Biochemist: The target is a bacterial helix-turn-helix domain protein, with this sequence: MQGLGAKIRVARKERKLTQAQLAEMVGISRKTLGQIETGTVVDIGIRKVKRVLEILDLELTVRPLGAPPTLEELQRENGLQ

The starting antibody Fv, numbered sequentially along its heavy (H:) and light (L:) chains, is: VH: QVQLVQSGAEVKKPGSSVKVSCKASGGTRTSSRFSWVRQAPGQGLEWMGWIFTSVGYTNYAQKFQGRVIITADESSNTAYMELNSLKSEDTAVYYCAKRPPSGEGSDFYLVELLGQIWGQGTMVTVSS VL: DIVLTQTPLSLPVSLGDQASISCRSSQSALSSNGVNWFHWYLQKPGQSPKLLIYKASNRFSGVPDRFSGSGSGTDFTLKISRVEAEDLGVYFCSQEGGPPTLTFGAGTKLELK

Folding the sequences together gives this model.
Amino acid sequence: MQGLGAKIRVARKERKLTQAQLAEMVGISRKTLGQIETGTVVDIGIRKVKRVLEILDLELTVRPLGAPPTLEELQRENGLQ
Amino acid sequence: QVQLVQSGAEVKKPGSSVKVSCKASGGTRTSSRFSWVRQAPGQGLEWMGWIFTSVGYTNYAQKFQGRVIITADESSNTAYMELNSLKSEDTAVYYCAKRPPSGEGSDFYLVELLGQIWGQGTMVTVSS
Amino acid sequence: DIVLTQTPLSLPVSLGDQASISCRSSQSALSSNGVNWFHWYLQKPGQSPKLLIYKASNRFSGVPDRFSGSGSGTDFTLKISRVEAEDLGVYFCSQEGGPPTLTFGAGTKLELK
Repeated sequence: MQGLGAKIRVARKERKLTQAQLAEMVGISRKTLGQIETGTVVDIGIRKVKRVLEILDLELTVRPLGAPPTLEELQRENGLQ
Repeated sequence: QVQLVQSGAEVKKPGSSVKVSCKASGGTRTSSRFSWVRQAPGQGLEWMGWIFTSVGYTNYAQKFQGRVIITADESSNTAYMELNSLKSEDTAVYYCAKRPPSGEGSDFYLVELLGQIWGQGTMVTVSS
Repeated sequence: DIVLTQTPLSLPVSLGDQASISCRSSQSALSSNGVNWFHWYLQKPGQSPKLLIYKASNRFSGVPDRFSGSGSGTDFTLKISRVEAEDLGVYFCSQEGGPPTLTFGAGTKLELK
């Protein structure tokens, strides 16, 4: 939750988009986007999160619950150790 | 694999309009963003604009603002580019492009989609 | 606006030669996460452009390992270790801007001597 919001903010800034611009593209308020980025949003639908990520050229993937990360995954992520 | 198939070549008179289609098929994790790029004969590549088909949001290059209309049909995964008030300078091959499917990412649940894969191109000739 | 300058604009070679193409950007392509928003495409005669290298150095699926990309920030290089006939065509560098836009270099024509 909080980690996802920080990644969204970083990706948005790299695209040189303001919160207002990104929020308009998704169809949410700038306040809601700010809450998503800080991890303080109360309720947001998964479709809207998916649209935020898609505009930022990101795509969600999934992994099996309880599967340990491989060594390559931990090394690639650099921050999970 | 994602494939982009565009509509056929067209010959147009100055002052008319052209509408080119681009249908995407294949791939399980593709961006809904379609970009349009053109290439005049013997010239380089010129970006025209993009659309997100899921929401219909568009962004146009300033050069084409007011003449280009990019639309989409999400259910058929098809984008359209309409260019109005055609001039001889608009003679070009028109390409649609999309992000490639995900291959690697920055973490376990986010994958960055950068770069473009291209349709076969649509030749539009504007002559009197 | 981002301006990409490719050198050389024409590169005559013999088959089996090594080839090197440079691209310089007026604005850094390097993001704060260390990712270069910079790519290489090949356009063979009569065909659409094909993605070769994305994020400066990553070969796209199906691209032979004789192609390699290097560089970061403003200076990028594409190398072909042993040119084959199927490698002939025009090579374009490209940079993605923000807000998302696409910018292309003028192209480098790789052709037989």

Structural biologist: Every structure and binding effect we discuss is computed, not measured.

Biochemist: What does L:P100L do in CDR-L3?

Structural biologist: It gives a predicted gain and becomes the incumbent. The proline only grazes the target's Leu17, whereas leucine rests against both Leu17 and Arg15, plausibly because its longer nonpolar side chain reaches farther. Nearby, L:Trp37 gains a hydrogen bond to the backbone of the target's Glu14.

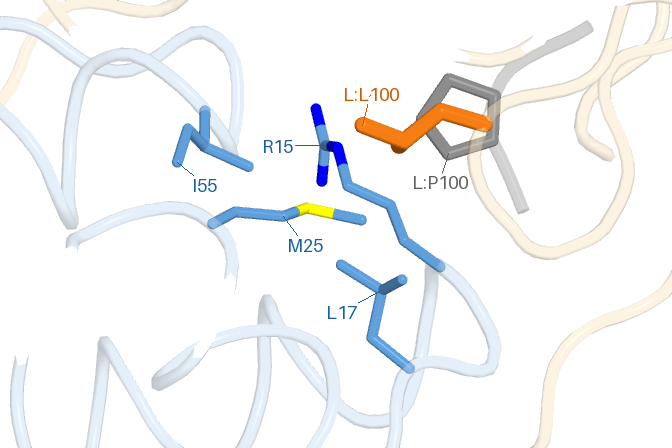
L:P100L beside the target's Arg15, Leu17, Met25 and Ile55, with the old side chain gray, the new one orange and target residues blue. Only one of the repeated predictions is pictured each time, with dashes for its possible hydrogen bonds; only those that persist from model to model count as bonds in the text.

Biochemist: And H:G105P with H:Y109G, both in CDR-H3?

Structural biologist: Predicted affinity is about the same, so the incumbent stays. Position 105 trades a faint touch on the target's Arg76 for one on Thr61. Glycine at 109 gives up tyrosine's contacts with the target's Leu4 and Lys7 but keeps the backbone bond to Thr61. H:Phe108 shifts from the target's Glu73 and Glu77 to Gly3, Leu4 and Lys7, perhaps compensating for the missing ring.

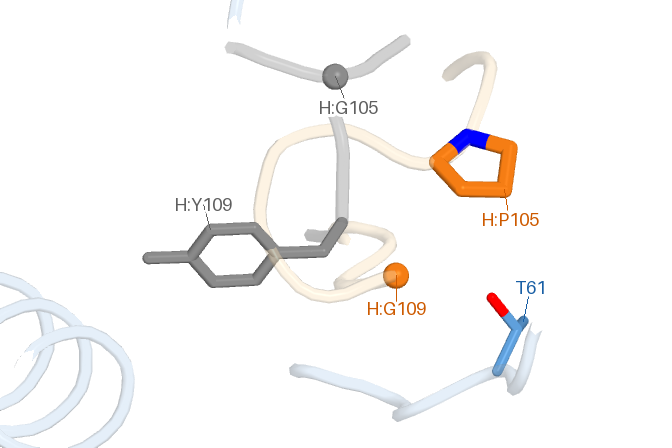
H:Y109G and H:G105P near the target's Thr61, with the old binder laid onto the new pose.

Biochemist: What about H:F52D in CDR-H2, together with L:L100I?

Structural biologist: The pair is predicted to bind more weakly and is dropped. H:Phe52 lies against the target's Glu54 and Ile55, and L:Leu100 against Arg15 and Leu17. The variant has no reliable pose. Aspartate could be repelled by Glu54, but I can't separate the two swaps.

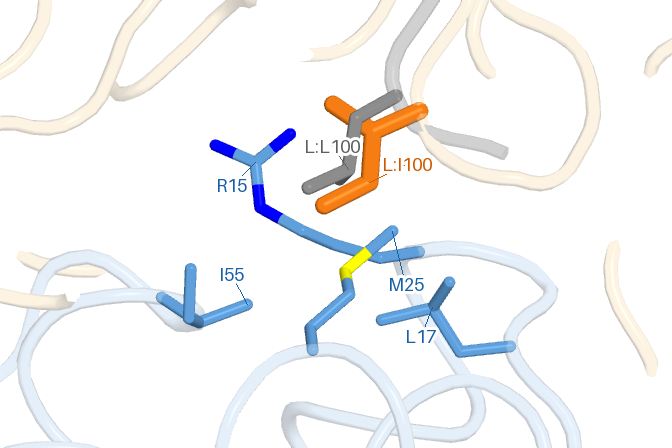
L:L100I with the target's Arg15, Leu17, Met25 and Ile55.

Biochemist: How does H:V55T in CDR-H2 fare with H:P100A in CDR-H3?

Structural biologist: This step is predicted to stabilize the complex, and both swaps carry forward. Valine touches the target's Val26 and Arg51; threonine, similar in shape but polar, keeps only Arg51. Neither residue at H:100 makes a lasting contact. H:Leu113 newly meets the target's Glu59, while H:Arg33 and H:Arg99 come near the like-charged Arg15. These contacts don't clearly explain the improvement.

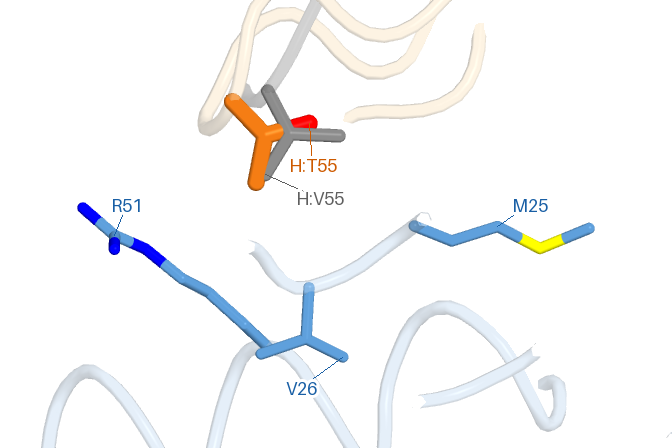
H:V55T with the target's Met25, Val26 and Arg51.

Biochemist: Suppose H:Y57S in CDR-H2 is combined with L:L100I.

Structural biologist: That is a predicted loss, so we keep the incumbent. H:Tyr57 covers the target's Glu24 and Met25, but serine reaches only Met25. Isoleucine at L:100 retains the target's Leu17 and Met25 while losing Arg15. Either thinned contact could be responsible.

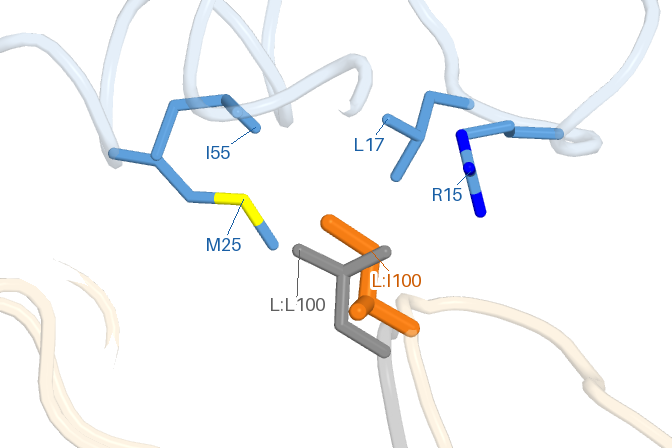
L:L100I among the target's Arg15, Leu17, Met25 and Ile55.

Biochemist: And H:Y57K alone?

Structural biologist: Predicted affinity is lower, and tyrosine stays. Lysine forms a salt bridge with the target's Glu24 and still touches Met25, but L:Leu100 loses its own contact with Met25. I infer that a broad ring suits this helix surface better than a flexible, charged chain. Exposed salt bridges often earn little, since water competes for both partners.

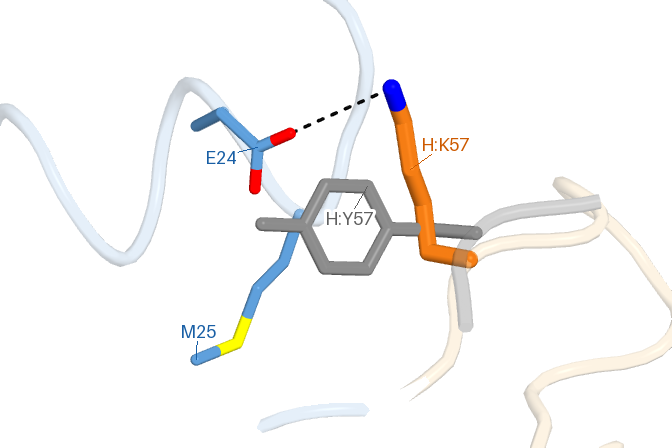
H:Y57K beside the target's Glu24 and Met25.

Biochemist: What happens with H:Y109V?

Structural biologist: It is predicted to diminish binding and isn't kept. The backbone bond to the target's Thr61 survives, but the contact with Lys7 goes. New contacts elsewhere, including a salt bridge from H:Arg29 to the target's Glu59, don't rescue it. Glycine was tolerated here alongside H:G105P, so the ring isn't always essential; perhaps valine doesn't allow the same compensating shift of H:Phe108.

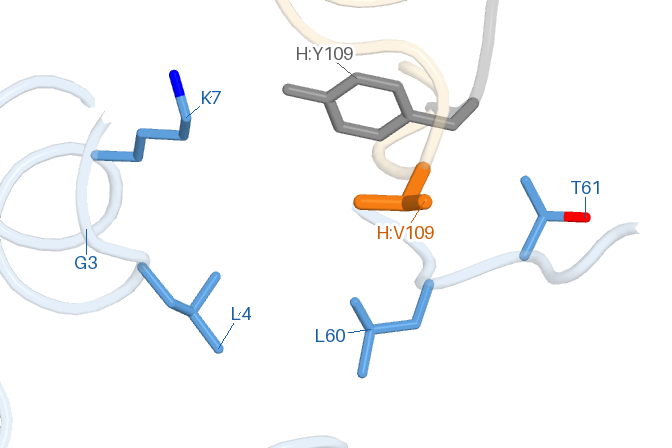
H:Y109V with the target's Gly3, Leu4, Lys7, Leu60 and Thr61.

Biochemist: Take H:R99I with H:L114S, both in CDR-H3.

Structural biologist: They bring a large predicted loss and are discarded. H:Arg99 forms a salt bridge with the target's Asp57, and H:Leu114 leans on that same residue. Isoleucine hardly reaches it, and serine makes no stable contact. H:Leu110 also slips from the target's Leu60 to Leu58. Stripping Asp57 of both a charge partner and cover is a likely cause, though neither swap is isolated.

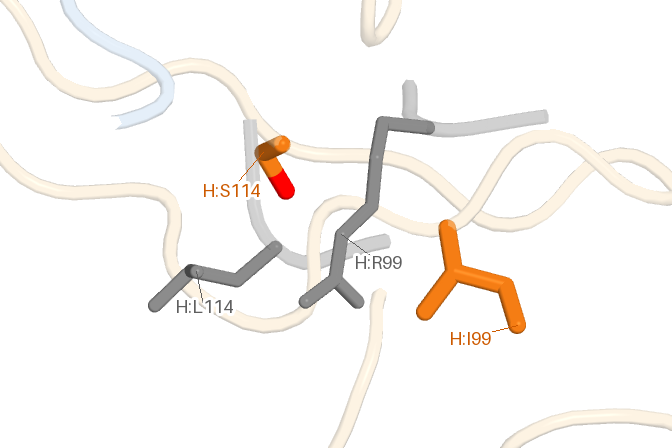
H:R99I and H:L114S, with the old binder laid onto the new pose and no target residue close enough to draw.

Biochemist: What of H:F52K plus L:S31R in CDR-L1?

Structural biologist: The variant is predicted to bind much more weakly, leaving the incumbent in place. H:Phe52 sits on the target's Glu54 and Ile55, and L:Ser31 on Glu14. Positive charges near those glutamates sound attractive, yet no dependable pose emerges. Lost aromatic packing or crowding by arginine could each contribute.

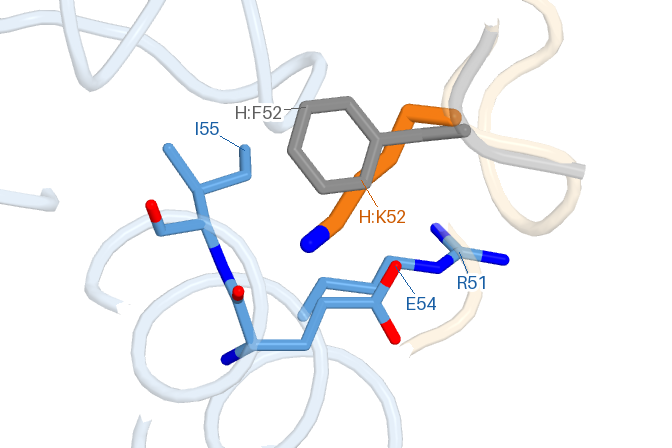
H:F52K near the target's Arg51, Glu54 and Ile55, with the variant laid onto the earlier design's pose.

Biochemist: And H:R33Y in CDR-H1 with H:R99N?

Structural biologist: Predicted affinity is far lower, so both arginines remain. Each forms a salt bridge with the target's Asp57, despite lying near its Arg15. The neutral replacements yield no trustworthy pose. I suspect that pairing with Asp57 is worth more than relieving the repulsion from Arg15.

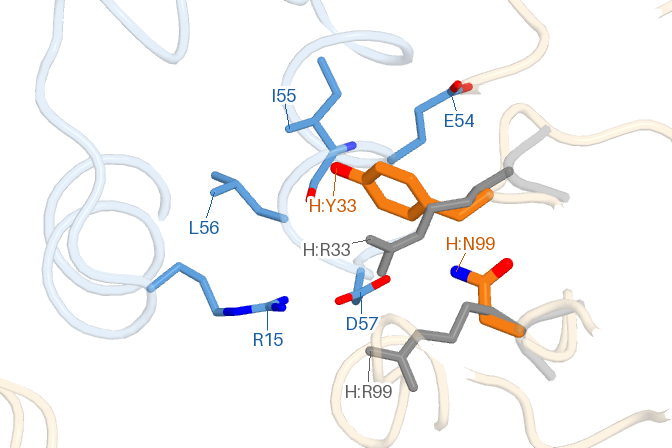
H:R33Y and H:R99N near the target's Arg15, Glu54, Ile55, Leu56 and Asp57, with the variant laid onto the earlier design's pose.

Biochemist: How about H:Y57R with H:R99W?

Structural biologist: This step is predicted to destabilize the complex severely and is set aside. It removes the ring lying over the target's Glu24 and Met25 as well as a charge partner for Asp57. With the resulting pose uncertain, I can't describe new contacts or divide the blame.

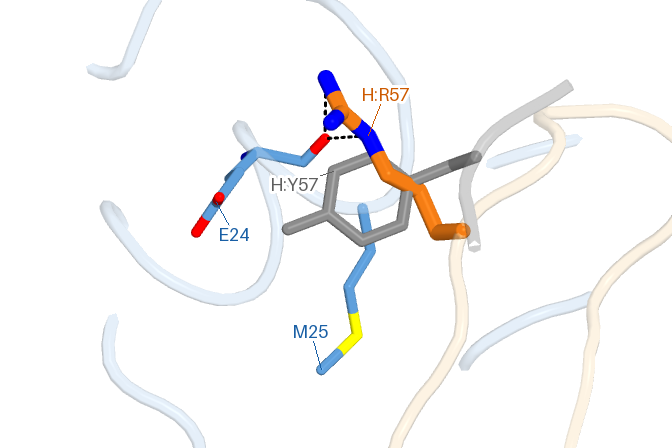
H:Y57R with the target's Glu24 and Met25.

Biochemist: Does H:A100L change anything?

Structural biologist: Predicted binding is essentially unchanged, and alanine stays. Neither side chain engages the target consistently, so the extra bulk seems to have nothing to grip.

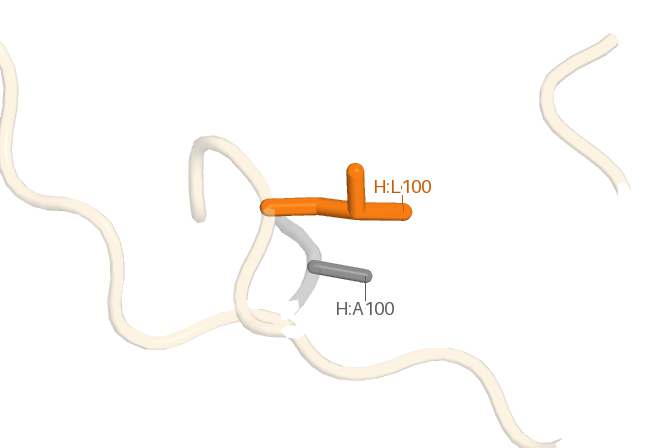
H:A100L, with no target residue close enough to draw.

Biochemist: And H:S106D, in the same loop?

Structural biologist: It is predicted to be about neutral and isn't adopted. Neither serine nor aspartate finds a steady partner. L:Asn33 loses a hydrogen bond to the backbone of the target's Val10, at no evident cost.

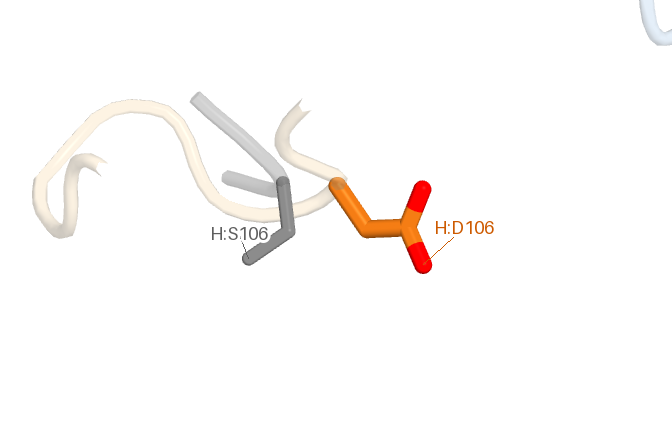
H:S106D, with no target residue near enough to be shown.

Biochemist: What does L:G98S do in CDR-L3?

Structural biologist: It is predicted to boost binding and joins the incumbent. Glycine has no lasting contact, whereas serine nestles against the target's Lys16 and hydrogen-bonds to its backbone. A small hydroxyl probably suits the exposed backbone of this loop. Elsewhere, H:Thr55 gains a bond to the backbone of the target's Met25, and L:Asn33 loses the one to Val10.

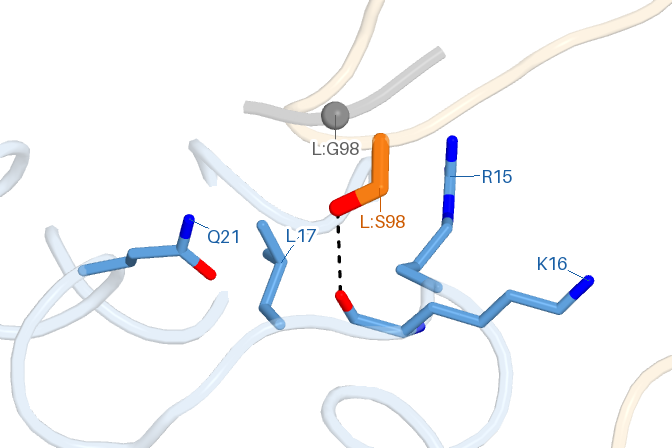
L:G98S with the target's Arg15, Lys16, Leu17 and Gln21.

Biochemist: What about the framework swap L:F60A?

Structural biologist: Predicted affinity is lower, so phenylalanine is retained. Neither residue holds a contact with the target, and H:Leu113 even gains one with the target's Leu58. The contacts don't explain this; the ring might support the antibody's own structure.

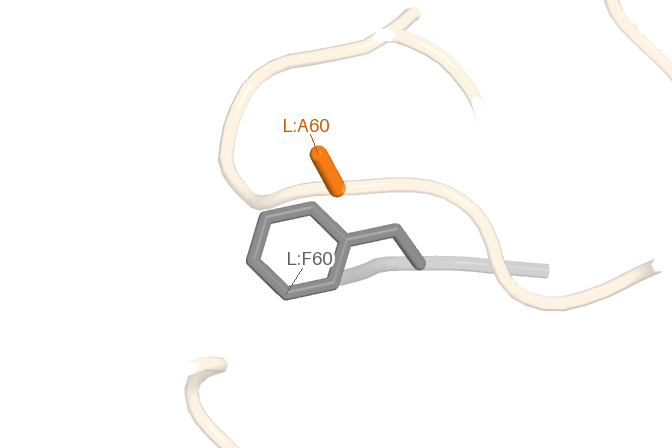
L:F60A, with no target residue within drawing range.

Biochemist: And H:T53L in CDR-H2 with L:V35H in CDR-L1?

Structural biologist: Together they are predicted to bind more tightly, making a new incumbent. H:53 has no steady target contact before or after. Valine at L:35 only brushes the target's Glu14, while histidine presses against it and forms a hydrogen bond. L:Ser31 also gains a bond to Glu14, and the backbone of H:Gly105 gains one to the target's Arg76. Better solvation of Glu14 by the binder is a plausible explanation, but neither swap is tested alone.

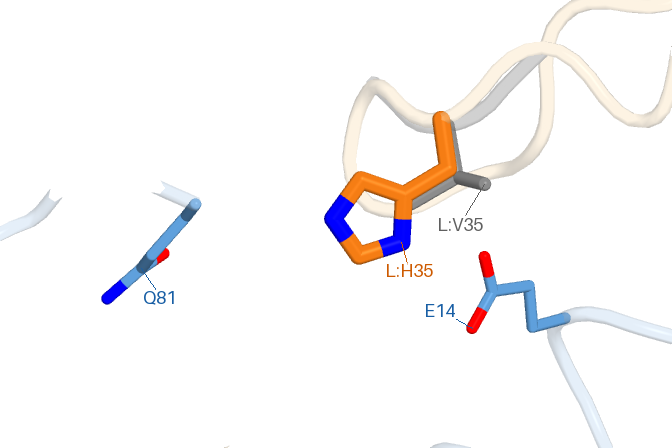
L:V35H with the target's Glu14 and Gln81, the old binder laid onto the new pose.

Biochemist: How does H:G105A fare?

Structural biologist: There is no appreciable predicted change, and glycine stays. Alanine loses the backbone bond to the target's Arg76, which suggests that this bond contributes little.

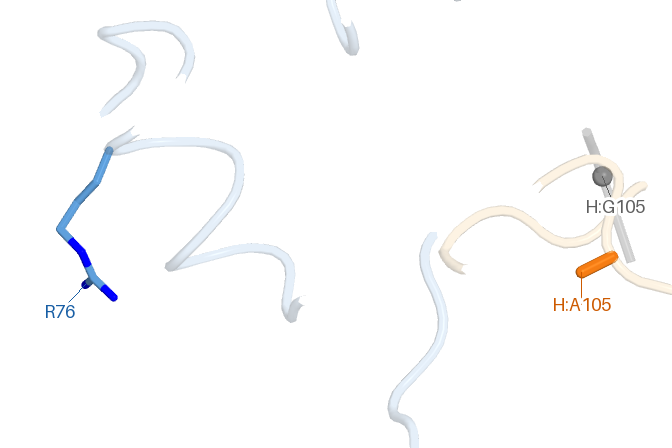
H:G105A beside the target's Arg76.

Biochemist: And H:F108A, also in CDR-H3?

Structural biologist: Predicted affinity holds about level, so the incumbent stands. The ring lies against the target's Glu73 and Glu77; alanine merely skims Thr61, Arg63 and Glu73. The bond from H:Gly105 to the target's Arg76 disappears too. That acidic helix appears to offer the ring little reward.

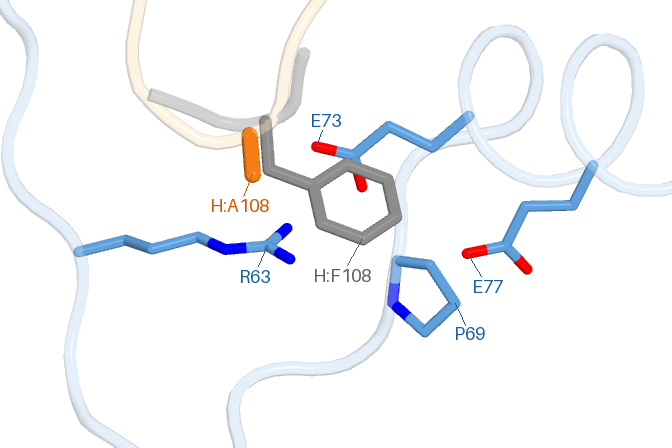
H:F108A with the target's Arg63, Pro69, Glu73 and Glu77.

Biochemist: Which design comes out best overall?

Structural biologist: The one carrying H:T53L, H:V55T, H:P100A, L:V35H, L:G98S and L:P100L. It is predicted to bind far more tightly than the starting antibody, and its interface is modelled with confidence. Its sequence is: VH: QVQLVQSGAEVKKPGSSVKVSCKASGGTRTSSRFSWVRQAPGQGLEWMGWIFLSTGYTNYAQKFQGRVIITADESSNTAYMELNSLKSEDTAVYYCAKRAPSGEGSDFYLVELLGQIWGQGTMVTVSS VL: DIVLTQTPLSLPVSLGDQASISCRSSQSALSSNGHNWFHWYLQKPGQSPKLLIYKASNRFSGVPDRFSGSGSGTDFTLKISRVEAEDLGVYFCSQEGSPLTLTFGAGTKLELK

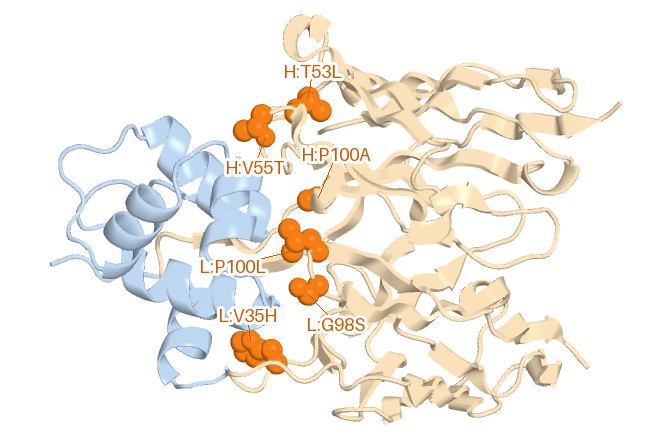
The whole final complex, with the target pale blue, the binder pale orange and side chains that differ from the start as orange spheres.

Biochemist: So what does this target want from a binder?

Structural biologist: The predictions favor a CDR-H3 that runs along the target's strand, with H:Tyr109, H:Val111 and H:Leu113 bonding backbone to backbone with Thr61, Glu59 and Asp57. Alongside, H:Leu110 meets the target's Leu53 and Leu60, and H:Asp107 pairs with Lys7. They also favor positive partners for Asp57, supplied by H:Arg33 and H:Arg99, and aromatic rings at H:52 and H:57 over the target's Ile55 and Met25. The evidence for those arginines and H:Phe52 comes from paired swaps.

On the light chain, they favor hydrogen-bond donors around the target's Glu14, namely L:Ser31, L:Asn33, L:His35 and L:Trp37. A small hydroxyl at L:98 suits the backbone of the target's Lys16, and leucine at L:100 fills the patch by Arg15, Leu17 and Met25.

They argue against trading those rings for charges, uncovering Asp57, putting valine at H:109, or trimming L:Phe60 just because it lies outside the interface. Little predicted benefit comes from the swaps at H:105, H:106 and H:108, or from more bulk at H:100, and contacts with the target's helix around Glu73 and Arg76 look largely dispensable.